Q: The target is a PadR N-terminal domain-containing transcription regulator from Actinomycetes.

Target sequence: MADSQLRKGVLELIVLASLSRAPAYGGALLQRLENAGMAVSAGTLYPLLNRLKKAGHLAIHWEESPAGPPRKIYTITAAGRSYGERLAGEWRNLAAVVTSHLTALTTDRGDNNAGA

Starting nanobody, numbered sequentially along the chain: QVQLQESGGGLVQAGGSLRLSCAAAGRTSSLDDMGWFRQAPGKEREFVGTMDLDDGSTYYADSVKGRFIISRDNAKNTVYLQMNSLKPEDTAVYYCAAREPGYNYSDPGTYWGQGTQVTVSS

Co-folded model of the target and the binder:
Amino acid sequence: MADSQLRKGVLELIVLASLSRAPAYGGALLQRLENAGMAVSAGTLYPLLNRLKKAGHLAIHWEESPAGPPRKIYTITAAGRSYGERLAGEWRNLAAVVTSHLTALTTDRGDNNAGA
Amino acid sequence: QVQLQESGGGLVQAGGSLRLSCAAAGRTSSLDDMGWFRQAPGKEREFVGTMDLDDGSTYYADSVKGRFIISRDNAKNTVYLQMNSLKPEDTAVYYCAAREPGYNYSDPGTYWGQGTQVTVSS
Repeated sequence: MADSQLRKGVLELIVLASLSRAPAYGGALLQRLENAGMAVSAGTLYPLLNRLKKAGHLAIHWEESPAGPPRKIYTITAAGRSYGERLAGEWRNLAAVVTSHLTALTTDRGDNNAGA
Repeated sequence: QVQLQESGGGLVQAGGSLRLSCAAAGRTSSLDDMGWFRQAPGKEREFVGTMDLDDGSTYYADSVKGRFIISRDNAKNTVYLQMNSLKPEDTAVYYCAAREPGYNYSDPGTYWGQGTQVTVSS
């Protein structure tokens, strides 16, 4: 469960980054995250998308679908990009701190370098 | 999970107006949008319009733009369809539909009402 908590802690940043590269409807975003190694359930992703939309970090627009009613496409806003950039900075600082402490967990033997 | 109940259908003369209601019950906090479809005798079900339940934005089929207005009462979890300038070709069973965030509308709506008949006489 610790891995799940780590993934949830960065999911917001990854979602903003993904939508910064391209807008998506929710199903497409689920697939993008799965392909990127960040698979999440709809029950986790969709409340997050709603929260980001309510906070003004995402907007929607209606896009006609050939199969029926329009799709709801999530788009990152200017505020969302600014928020994502701030989160990315916080992530880089946190990652540096974590990496510094991980050297204490890795041994002097250097065998942790083989997998890079 | 979510139950939808339409009301307000009936018989109206061409040029008249009618207001449909759709009340949602159950786990309604999971819903992303609510809207309306209709099915005339011998025709396929067609999209009428929908409303995003967070920002209130609406989208309408071209055949009803300017004549139909979707609105809501958040205190009652209710969405309305105000139908103005009705024409005989608006005669159909009208269905309320709702969906959860992010899902494709390839099956139109995650949840459906039972339908309410609207008949527009010439």

All structures and outcomes here are computed predictions, not laboratory measurements.

What does the first round's binder edit, Pro101→Glu in CDR3, do?

A: It ranks lower than the starting design, which remains the reference. Pro101 rests against the target's Tyr46 and Asn50, whereas the glutamate variant cannot be placed reliably. Proline's compact, rigid ring may both suit that helix surface and shape the loop.

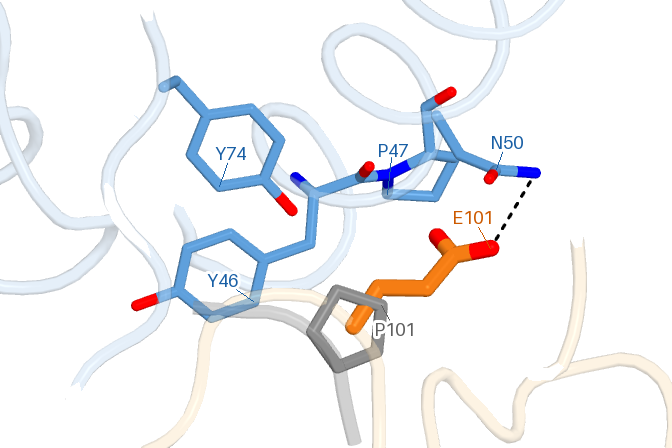
Pro101→Glu near target Tyr46 and Asn50, with the old side chain gray, the new one orange and target residues blue. Throughout, dashed lines are the polar contacts of just the one model drawn; only those that persist from model to model count as bonds in the text.

Q: And Gly102→Tyr, next door?

A: This also ranks lower. Gly102 only grazes the target's Gly26, Gly27, Tyr46 and Tyr74, and with tyrosine the binding mode becomes uncertain. There may be little room for a ring.

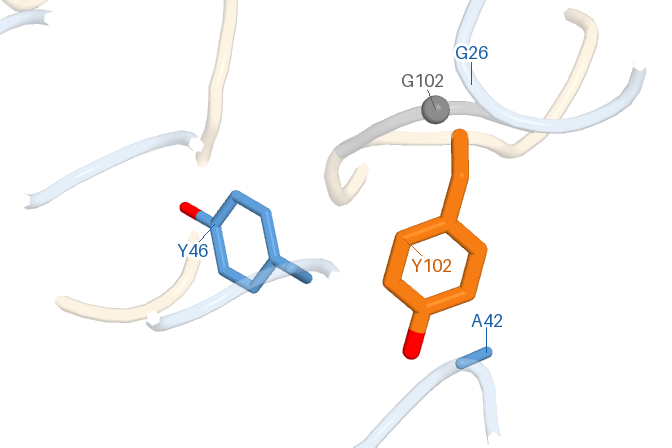
Gly102→Tyr with target Gly26, Ala42 and Tyr46.

Q: What about Asp55→Tyr + Tyr103→Arg?

A: The pair is predicted to be advantageous and becomes the reference. In CDR2, Asp55 only brushed the target's Ile60, while the larger tyrosine lies against Lys53, Leu58 and Ala59 and hydrogen-bonds to the Leu58 backbone. In CDR3, Tyr103's contacts with target Ala42 and Tyr46 disappear, and arginine finds no stable partner. Binder Asp52 also gains contact with Ile60, and Ser57 a backbone hydrogen bond to Trp62. Neither edit can be credited alone.

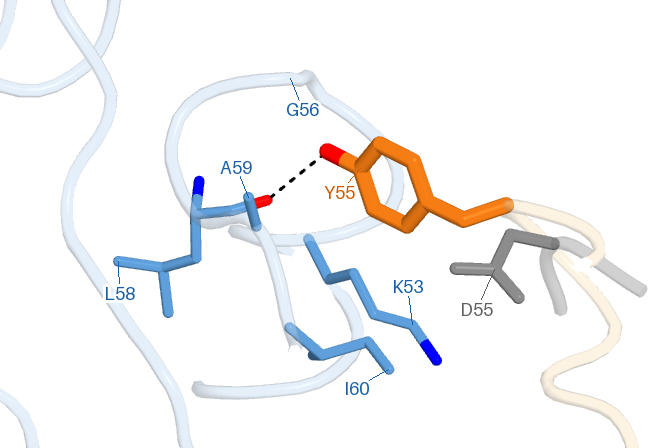
Asp55→Tyr with target Lys53, Leu58, Ala59 and Ile60.

Q: How does Asp54→Ile in CDR2 fare?

A: It is predicted to destabilize the complex greatly. Asp54 forms salt bridges with Lys53 and Lys54 on a target helix. Isoleucine still touches both but cannot pair with their charges, which probably outweighs a new hydrogen bond from binder Tyr55 to the Lys53 backbone.

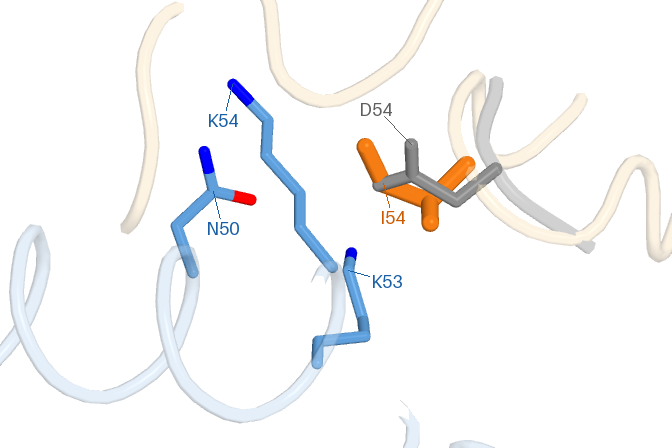
Asp54→Ile with target Asn50, Lys53 and Lys54.

Q: Next comes Asp32→Gly + Asp54→Tyr.

A: That ranks far lower, with no dependable placement on the target. Asp32 in CDR1 formed salt bridges with target Lys53 and Lys72, and Asp54 with Lys53 and Lys54. Removing two acids from this positive patch is the likely cause, though their shares cannot be separated.

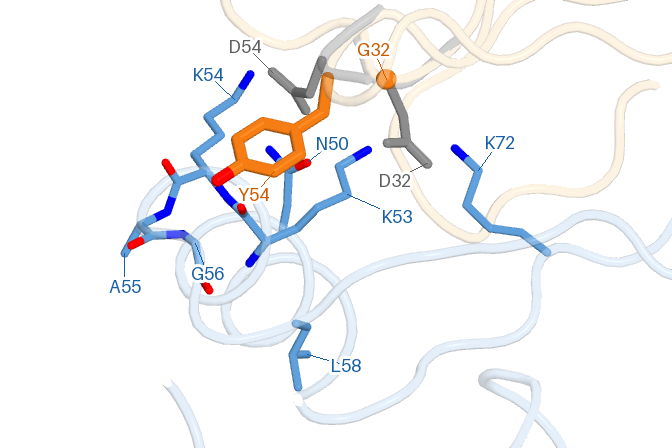
Asp32→Gly + Asp54→Tyr laid onto the earlier design's pose, with target Lys53, Lys54 and Lys72.

Q: What happens with Asp52→Asn + Thr110→Val?

A: The combination is predicted to be highly damaging and leaves the pose unresolved. Asp52 in CDR2 pairs with target Lys53 and Lys72 and touches Ile60. Asparagine keeps roughly its shape without its charge. Thr110 in CDR3 had no lasting target contact, so suspicion falls on the lost acid, although valine could affect the loop.

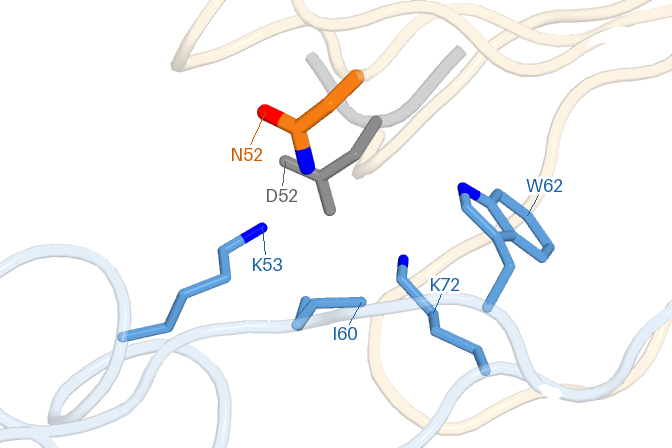
Asp52→Asn with target Lys53, Ile60, Trp62 and Lys72.

Q: And Asp52→Tyr by itself?

A: It too ranks far lower, again without a trustworthy pose, so changing this position alone is enough. Tyrosine adds bulk, but like asparagine it cannot form salt bridges, suggesting that the two target lysines need a negative partner here.

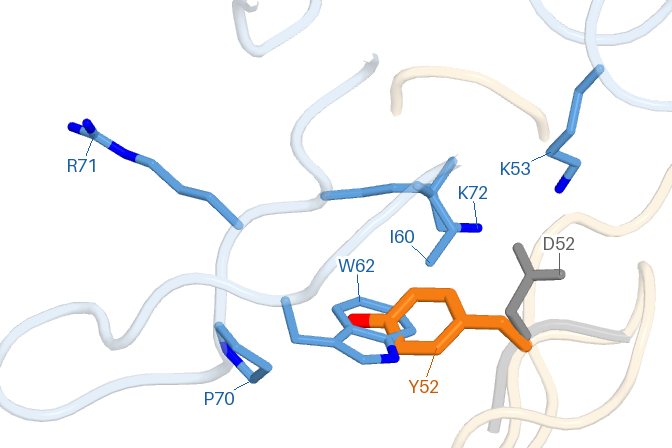
Asp52→Tyr laid onto the earlier design's pose, with target Lys53, Trp62 and Lys72.

Q: What does Thr50→Tyr in CDR2 do?

A: A large destabilization of the complex is predicted. Thr50 sits against Trp62 on a target strand, and the tyrosine variant has no well-defined docking. Aromatic rings can stack, but this space may only fit something small.

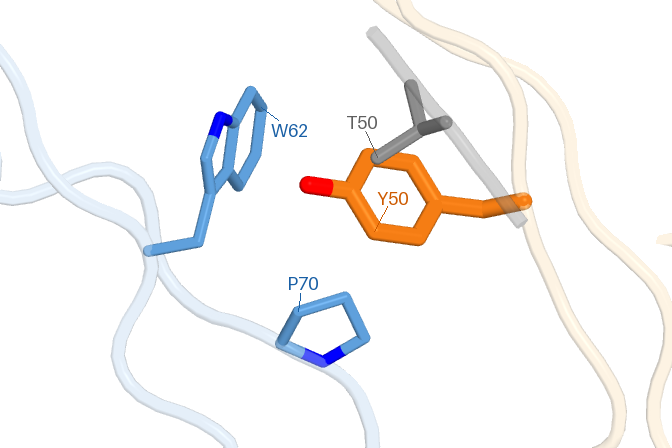
Thr50→Tyr with target Trp62 and Pro70.

Q: How about Gly102→Asp?

A: It ranks far below the reference. Aspartate presses against the target's Tyr46, which glycine only skimmed, and binder Tyr55 gains a hydrogen bond to the Lys53 backbone. These added contacts do not explain the drop. Since tyrosine also ranked lower here, the loop may need glycine's small size or backbone freedom.

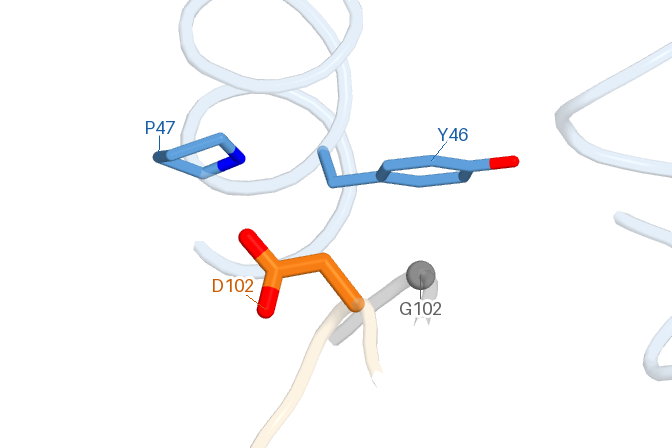
Gly102→Asp with target Tyr46 and Pro47.

Q: What comes of Leu31→Val + Asp55's replacement changing again, Tyr55→Asn?

A: The pair is predicted to be tolerated, ranking about level, so the reference stays. In CDR1, position 31 loses a faint touch on target Lys54. Asn55 gives up tyrosine's contacts with Lys53, Leu58 and Ala59 and merely brushes Ile60, while binder Asp52 settles against Lys72. Tyr55 therefore seems dispensable, at least alongside Val31.

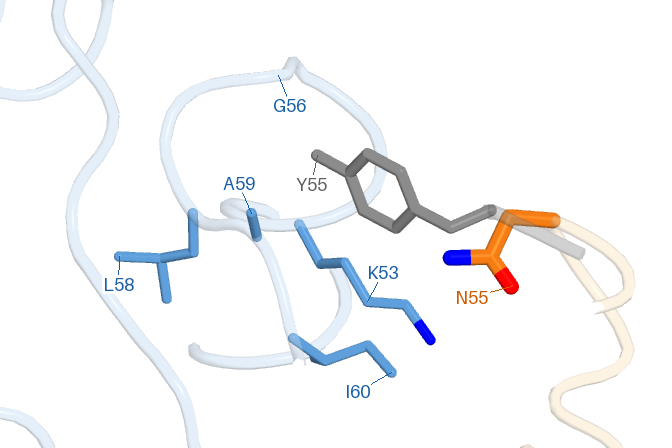
Tyr55→Asn with target Lys53, Leu58, Ala59 and Ile60.

Q: And Gly109→Asp in CDR3?

A: It ranks higher and is carried forward. Neither residue holds a contact with the target, so the effect is presumably indirect, through loop shape or overall charge. Binder Gly102 gains a backbone hydrogen bond to target Tyr74, and Tyr55 gains one to the Lys53 backbone as well as contact with Ile60. Binder Ser57 loses its bond to Trp62, and Tyr59 its contact with Glu64.

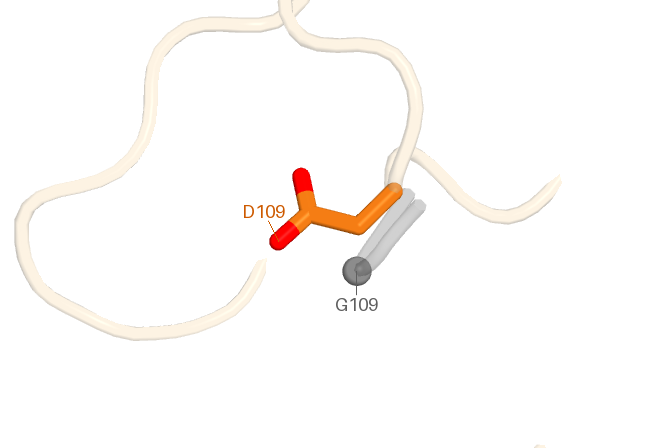
Gly109→Asp, with the old binder laid onto the new pose and no target residue close enough to draw.

Q: What about Asp54→Glu + Ser57→Glu, both in CDR2?

A: Together they are predicted to be very damaging. Glu54 keeps the charge but loses both salt bridges, only grazing target Lys54. Glu57 leans on Ile60, where serine lightly touched Ile60 and Trp62. The binder's Tyr55 contact with Ile60 and Gly102 bond to Tyr74 also go. Side-chain length may matter at 54, but an acid against hydrophobic Ile60 could be costly too.

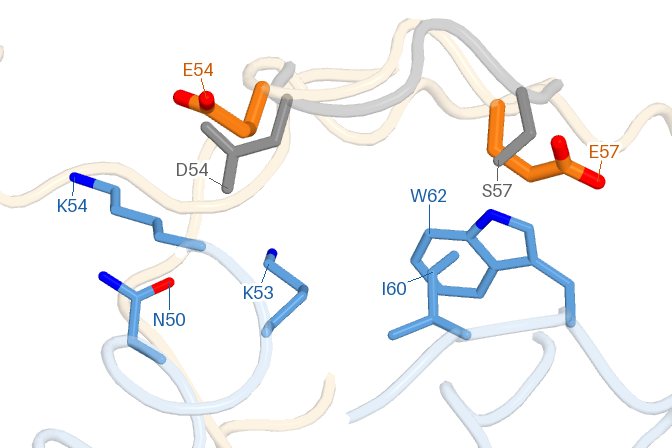
Asp54→Glu + Ser57→Glu with target Lys53, Lys54, Ile60 and Trp62.

Q: How does Thr50→Trp compare?

A: It ranks far lower. Threonine's fit against target Trp62 gives way to an uncertain pose, as it did with tyrosine. Both results point to crowding by a large ring.

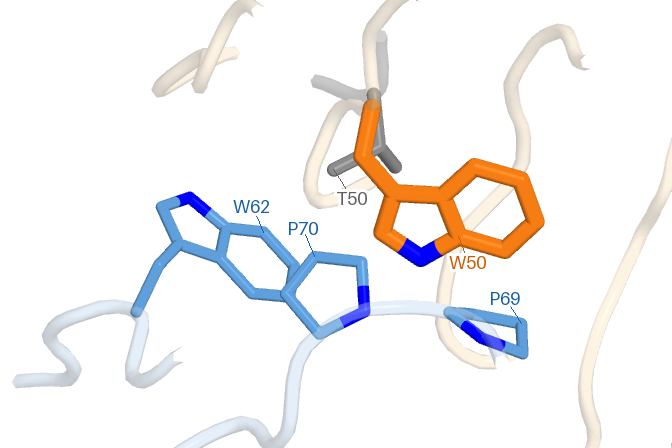
Thr50→Trp with target Trp62, Pro69 and Pro70.

Q: And Ser57→Phe?

A: The edit is predicted to be damaging. Phenylalanine turns serine's light touches into closer contact with target Ile60 and a backbone hydrogen bond to Trp62. That looks favorable, so the contacts leave the outcome unexplained.

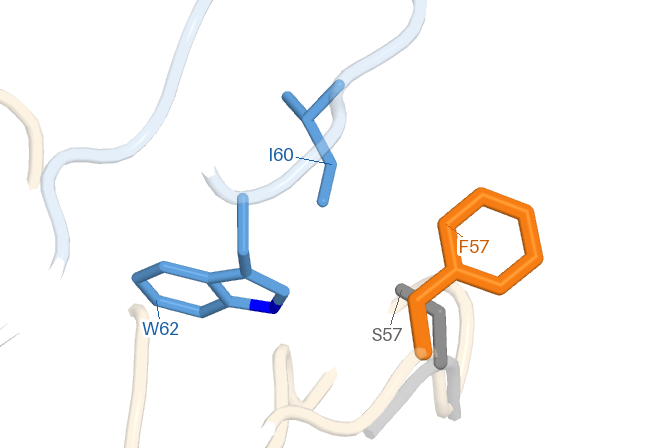
Ser57→Phe with target Ile60 and Trp62.

Q: What does Arg99→Ile in CDR3 do?

A: It is predicted to stabilize the complex and becomes the reference. Arg99 put a positive charge near the target's Lys72. Neutral isoleucine only grazes Trp62, so relief of repulsion is the likely benefit. Binder Tyr59 now hydrogen-bonds to Glu64, while Asn104 meets Arg71 and bonds to the Lys72 backbone. Tyr55 loses its bond to Leu58, and Asp54 sits less snugly against Lys53 and Lys54 but keeps its salt bridges.

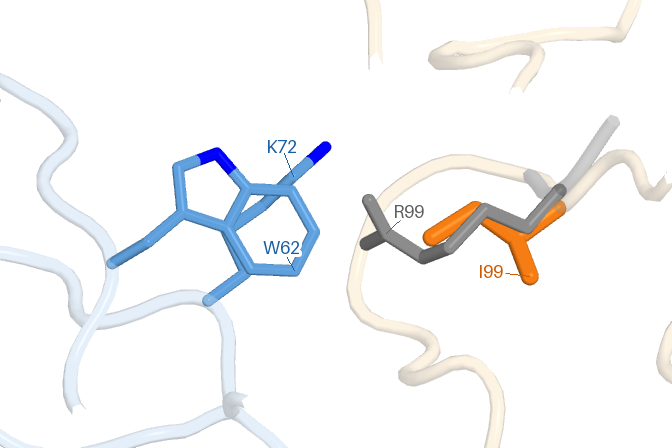
Arg99→Ile with target Trp62 and Lys72.

Q: What about Pro101→Leu?

A: It ranks much lower. Leucine keeps proline's contact with target Asn50, and binder Asp54 regains close contact with Lys54, but Gly102's backbone hydrogen bond to Tyr74 is lost. Taken with the glutamate result, this suggests proline holds the loop in a useful shape.

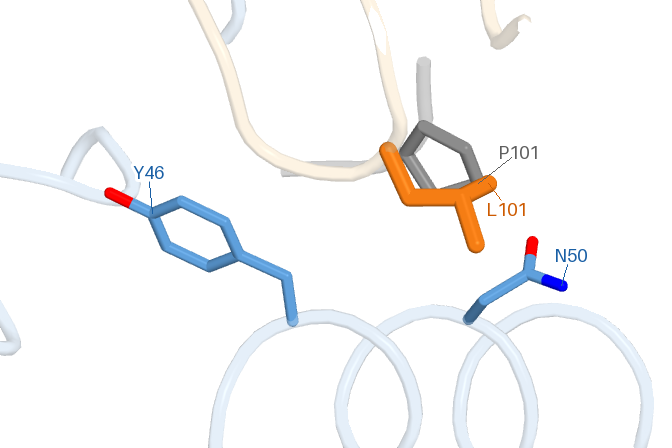
Pro101→Leu with target Tyr46 and Asn50.

Q: Which design is best overall?

A: The one carrying Asp55→Tyr + Arg99→Ile + Tyr103→Arg + Gly109→Asp. It ranks far higher than the start, and its interface is confidently predicted.

Final sequence: QVQLQESGGGLVQAGGSLRLSCAAAGRTSSLDDMGWFRQAPGKEREFVGTMDLDYGSTYYADSVKGRFIISRDNAKNTVYLQMNSLKPEDTAVYYCAAIEPGRNYSDPDTYWGQGTQVTVSS

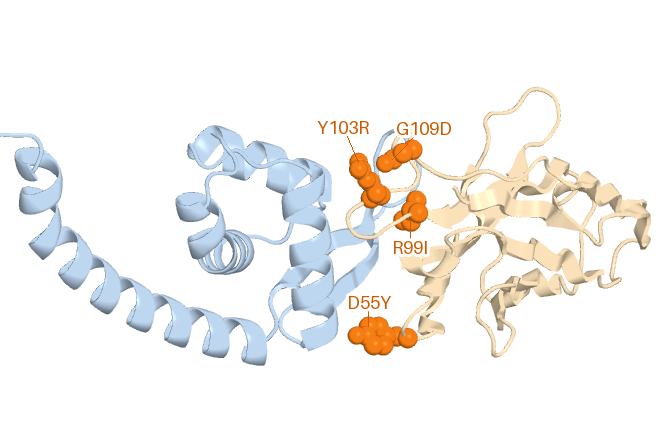
The whole final complex, with the target pale blue, the binder pale orange and side chains that differ from the start as orange spheres.

Q: What does this target want from a binder?

A: The predictions favor acids facing its Lys53, Lys54 and Lys72, supplied by the binder's Asp32, Asp33, Asp52 and Asp54. Next to that patch they favor a neutral residue at binder position 99, and away from the interface, aspartate at 109.

Target Trp62, Pro69 and Pro70 are covered by the binder's aromatic Phe37, Phe47, Tyr59 and Tyr105, none of them varied here, with small Thr50 against Trp62. In CDR3, the predictions favor Pro101 against Asn50 and Gly102 bonding to Tyr74, while Asn104 bonds to the Lys72 backbone and Arg103 ends up against Tyr46. Binder position 55 appears more forgiving.

They disfavor removing the acid at binder positions 52 or 54, placing a positive charge near target Lys72, putting large rings at binder positions 50 or 57, and replacing Pro101 or Gly102, even when the replacement adds contacts.